The target was the small ribosomal subunit protein bS20c from Ochrophyta.

Target sequence: MTNIKSAQKRVLIAKRNEIRNRKYKSMVKTYTKKYFVLIENHRTNPTQENLKLITHAEGVVFSKIDKAVKKNIFHKNTAARKKSQISMVIKKDLIKTN

Starting binder: QSLRLLKLKKKMRKIVRKYRKDGLKDKKAFEKEVKELLPDADEYELFLVEQEADDEIDKLVDSGELSDKDADKADKDVEHTFDKVSADNMSRAQ

All structures and outcomes here were computed rather than measured, with each effect inferred by comparing predicted interfaces.

As a variant of the starting design, D68→K was predicted to be a far weaker binder. In binder helix 4, D68 had rested against target I19 and formed a salt bridge with target R22. The lysine made no consistent contact, and binder D55 also lost its bridge to target K29. Placing a positive charge beside an arginine probably turned attraction into repulsion.

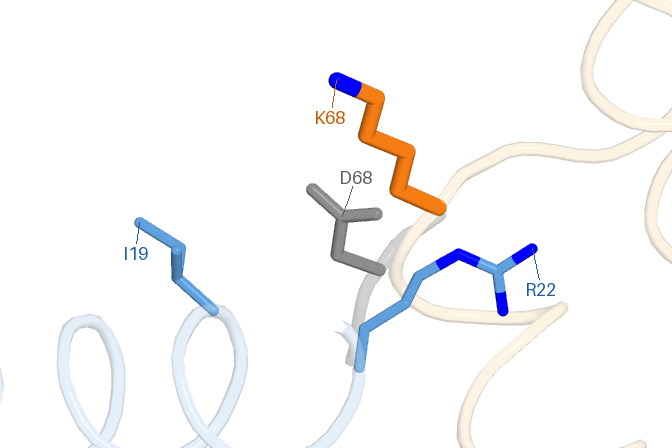
D68→K near target I19 and R22, with the old side chain in gray, the new one in orange and target residues in blue. Dashes in these pictures mark polar contacts in a single prediction; the text follows the consensus of the predictions, so the two can differ.

The D58→Y variant was expected to bind much less tightly than the incumbent. From helix 3, D58 had formed salt bridges with target R22 and K29. A bulky, neutral tyrosine could not supply that charge pairing, a plausible cause, although the variant had no reliable placement on the target to inspect.

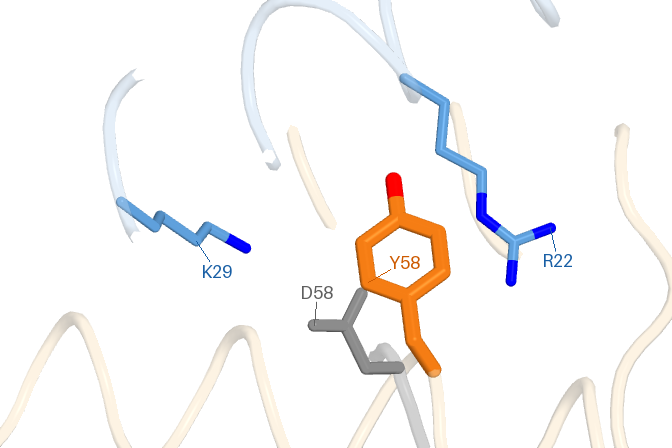
D58→Y with target R22 and K29.

Predicted binding under D68→E was preserved, and the incumbent stayed. Glutamate kept the salt bridge to target R22 but gave up the contact with I19, while binder Y44 gained a hydrogen bond to target D93. Set beside the lysine result, this suggested that charge mattered more at position 68 than side-chain length.

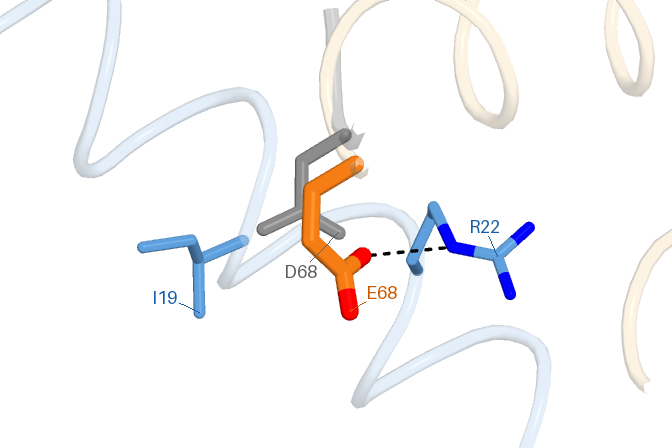
D68→E with target I19 and R22.

Modelled engagement of the target by the E50→F variant waned sharply. E50, in helix 3, had paired with target R81 and K82. Phenylalanine offered these basic neighbours no countercharge, which may explain the decline, but the complex was too uncertain to assign new contacts.

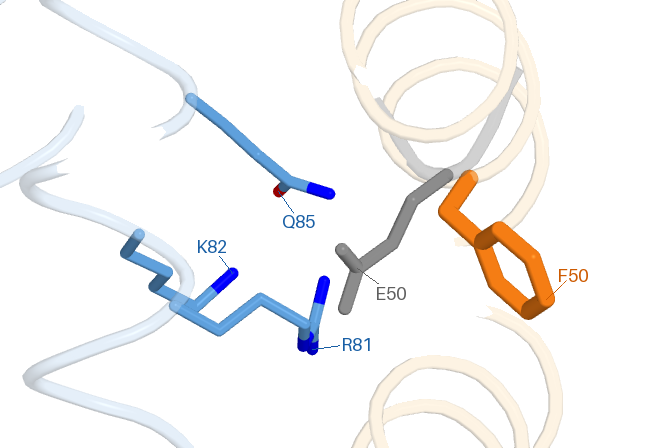
E50→F with target R81, K82 and Q85, the variant laid onto the earlier design's pose.

For this binder, D54→N was computed to be binding-neutral and was not kept. The helix 3 aspartate had only grazed target K29, and asparagine held no lasting contact. The charge had apparently contributed little from that distance.

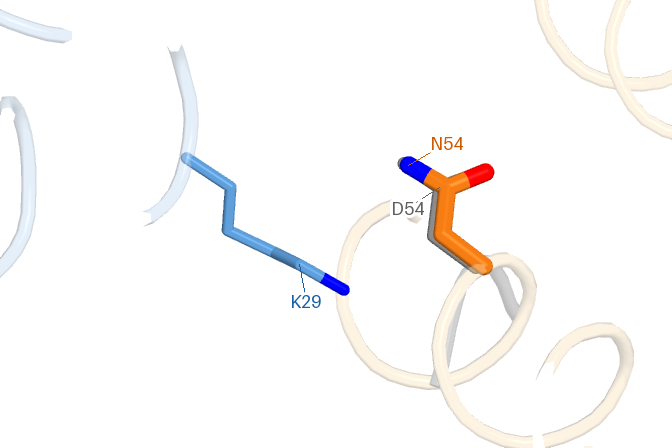
D54→N with target K29.

A71→I made a weaker predicted binder than the incumbent. Both side chains lay against target R22 from helix 4. With isoleucine, however, binder D68 lost its bridge to R22 and binder K69 its contact with target E18, although binder L48 reached target F36. The larger, branched side chain may have crowded the arginine and disturbed the local fit.

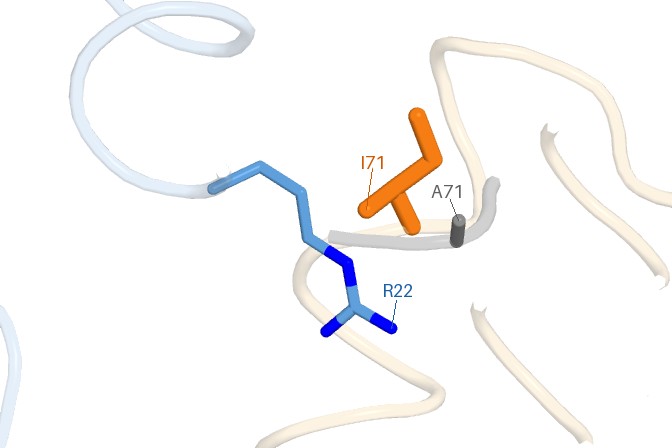
A71→I with target R22.

The K76→R variant was expected to bind about as well as the incumbent, which remained in place. Lysine and arginine alike only brushed target K25 from helix 4, so the edit conserved both the charge and a marginal contact.

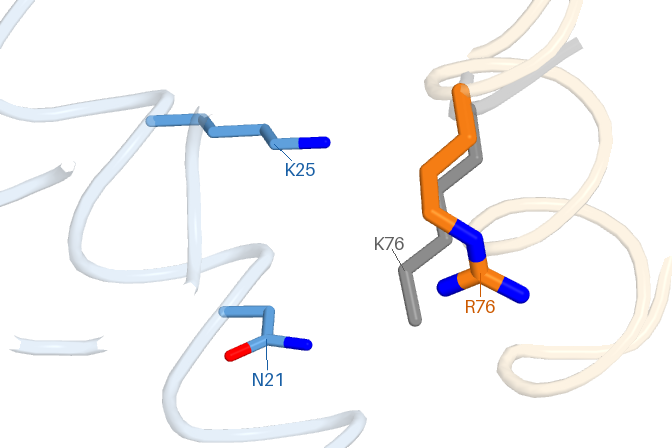
K76→R with target N21 and K25.

Under D42→N, modelled binding was essentially unchanged, and the edit was set aside. D42, in the loop before helix 3, had formed a salt bridge with target K92, whereas asparagine found no stable partner. A bridge at the rim of an interface competes with water, which may be why this one proved dispensable.

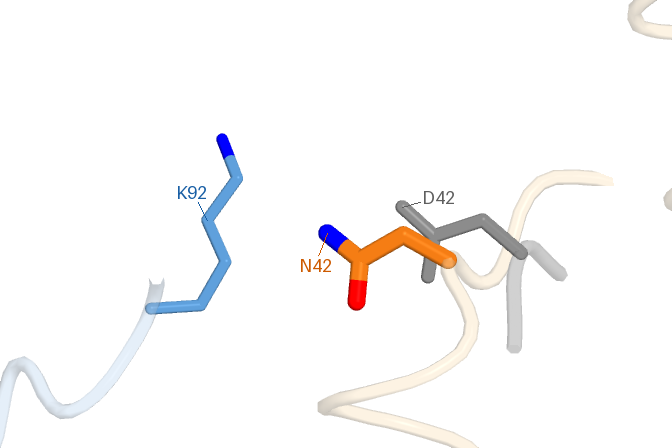
D42→N with target K92.

Predicted engagement by the F47→Q variant fell steeply. The helix 3 phenylalanine had nestled against target F36, Q85 and I86, a largely hydrophobic patch. With glutamine the binder adopted a different pose, in which Q47 touched target I19 and hydrogen-bonded to target K23. The ring had probably anchored the original arrangement in a way a polar amide could not.

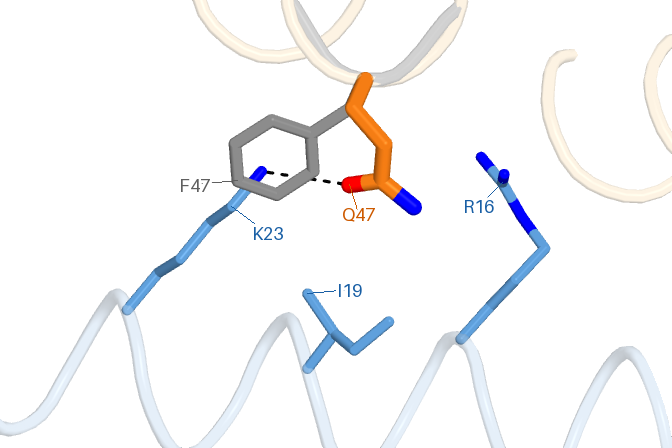
F47→Q with target R16, I19 and K23, the old binder laid onto the new pose.

D58→W was predicted to hinder binding severely. Like tyrosine, tryptophan removed the carboxylate that had joined target R22 and K29, and it yielded no trustworthy pose. Lost charge and added bulk could each have been responsible, since both aromatic edits changed the two together.

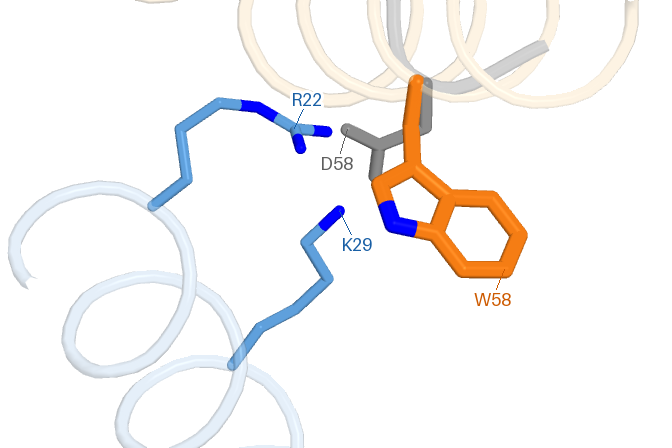
D58→W with target R22 and K29, the variant laid onto the earlier design's pose.

The Q51→M variant was a stronger predicted binder and became the incumbent. Q51, in helix 3, had made no persistent contact, but methionine settled against target K29, T32 and K33. Binder F47 also gained contact with target K82, and binder L48 with target F36. Lysines have long hydrocarbon stems beneath their charged tips, and a flexible, nonpolar side chain probably suited the surface they formed with the threonine.

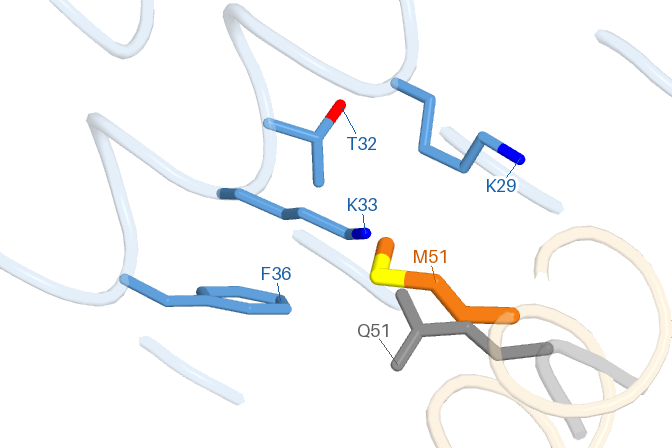
Q51→M with target K29, T32, K33 and F36.

The D54→E variant was expected to bind more tightly than the incumbent, and the edit was carried forward alongside M51. In this background D54 already leaned on target K29. Glutamate retained that contact and added a salt bridge to target K82. Its extra methylene apparently brought the charge within reach of a partner, consistent with the shorter aspartate's charge having mattered little earlier.

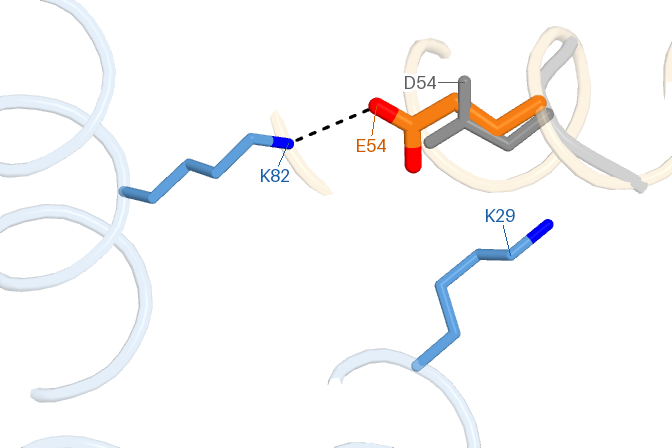
D54→E with target K29 and K82.

Computed binding under Y44→A was improved, and this variant, retaining M51 and E54, took over as the incumbent. Near the start of helix 3, tyrosine had lain against target V89 and K92, while alanine contacted M88 and V89. Binder F47 now reached V89 too, though binder L48 lost target F36. Removing the large ring may have let the helix sit more snugly on this hydrophobic stretch.

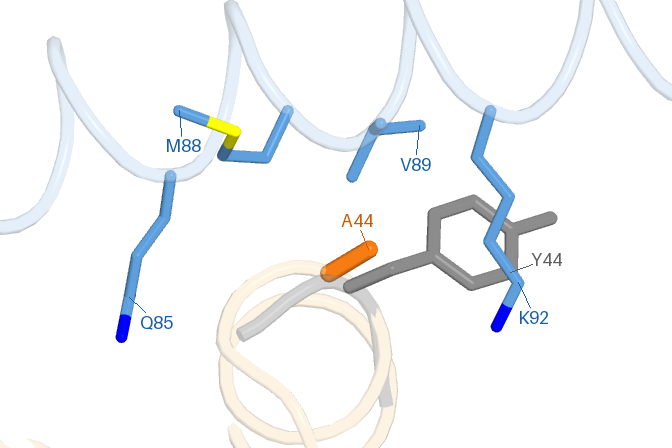
Y44→A with target Q85, M88, V89 and K92.

Modelled engagement by the K69→L variant persisted about unchanged, so the incumbent stood. The helix 4 lysine had rested on target E18, which leucine hardly reached. Binder D68 lost its bridge to target R22, and binder E54 a backbone hydrogen bond with target K29. The contacts did not explain why these losses cost so little, but they cautioned against blaming the earlier declines on the D68 bridge alone.

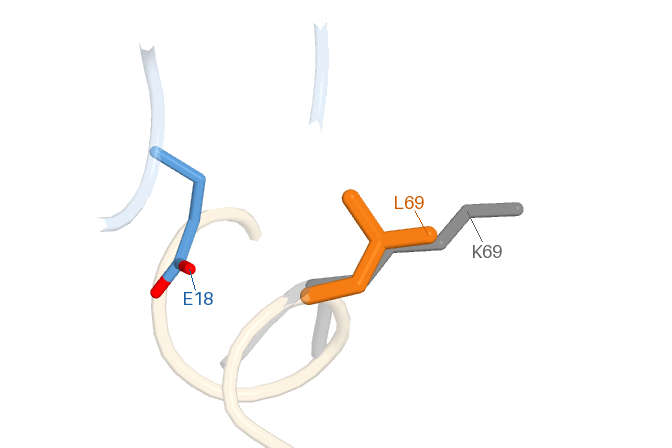
K69→L with target E18.

For this binder, F47→P was predicted to hinder binding greatly. In the incumbent, F47 contacted target T32, F36, K82, Q85, I86 and V89, of which proline kept only F36 and Q85. Binder E43 lost its hydrogen bond and packing with Q85, and binder A44 lost target M88. Proline may have distorted helix 3, but the shared lesson with glutamine seemed to be that this site needed the large hydrophobic ring.

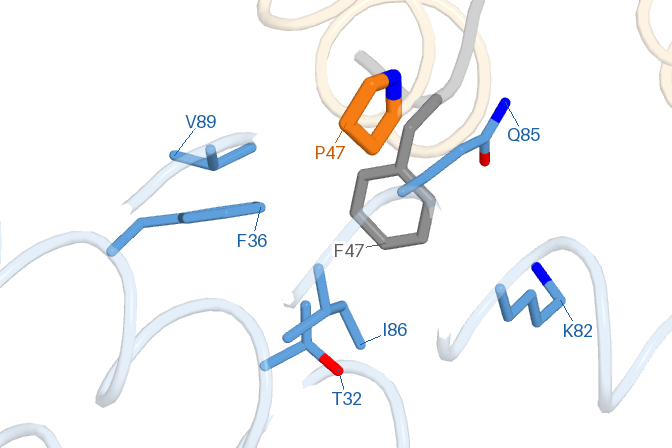
F47→P with target T32, F36, K82, Q85, I86 and V89.

As a variant of the incumbent, E50→Y was a far weaker binder in the prediction. Tyrosine lay against target K82 and hydrogen-bonded to it, but the salt bridges to R81 and K82 were gone. Binder F47 and E54 also lost their interactions with K82. As with phenylalanine, a neutral ring appeared to be a poor substitute for a carboxylate here, even with a hydroxyl to offer.

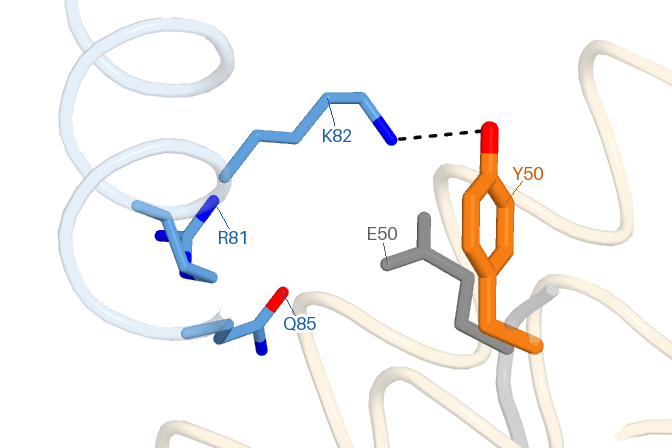
E50→Y with target R81, K82 and Q85.

The best design overall was Y44→A + Q51→M + D54→E, which ranked far above the start and had a confidently predicted interface.

Final binder: QSLRLLKLKKKMRKIVRKYRKDGLKDKKAFEKEVKELLPDADEAELFLVEMEAEDEIDKLVDSGELSDKDADKADKDVEHTFDKVSADNMSRAQ

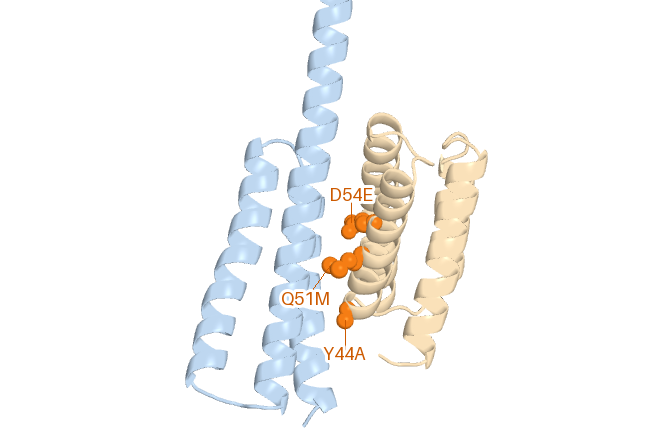
The final complex, with the target in pale blue, the binder in pale orange and the side chains that differ from the start as orange spheres.

For this lysine- and arginine-rich target, the predictions favored a hydrophobic anchor flanked by acidic side chains, chiefly along binder helix 3. They favored phenylalanine at binder position 47 against target F36, I86 and V89, methionine at 51 against target T32 and K33, and a small alanine at 44 beside target M88 and V89. The preferred acids were binder E50 facing target R81 and K82, binder E54 reaching K82, and binder D58 between target R22 and K29. In helix 4, either acid suited position 68, and alanine was preferred to isoleucine at 71. Binder D55, E79 and D83 also formed modelled salt bridges but were never edited, while positions 42, 69 and 76 tolerated the edits tried. The changes to avoid, by these predictions, were aromatics at 50 or 58, a positive charge at 68, branched bulk at 71, and glutamine or proline in place of the anchor at 47.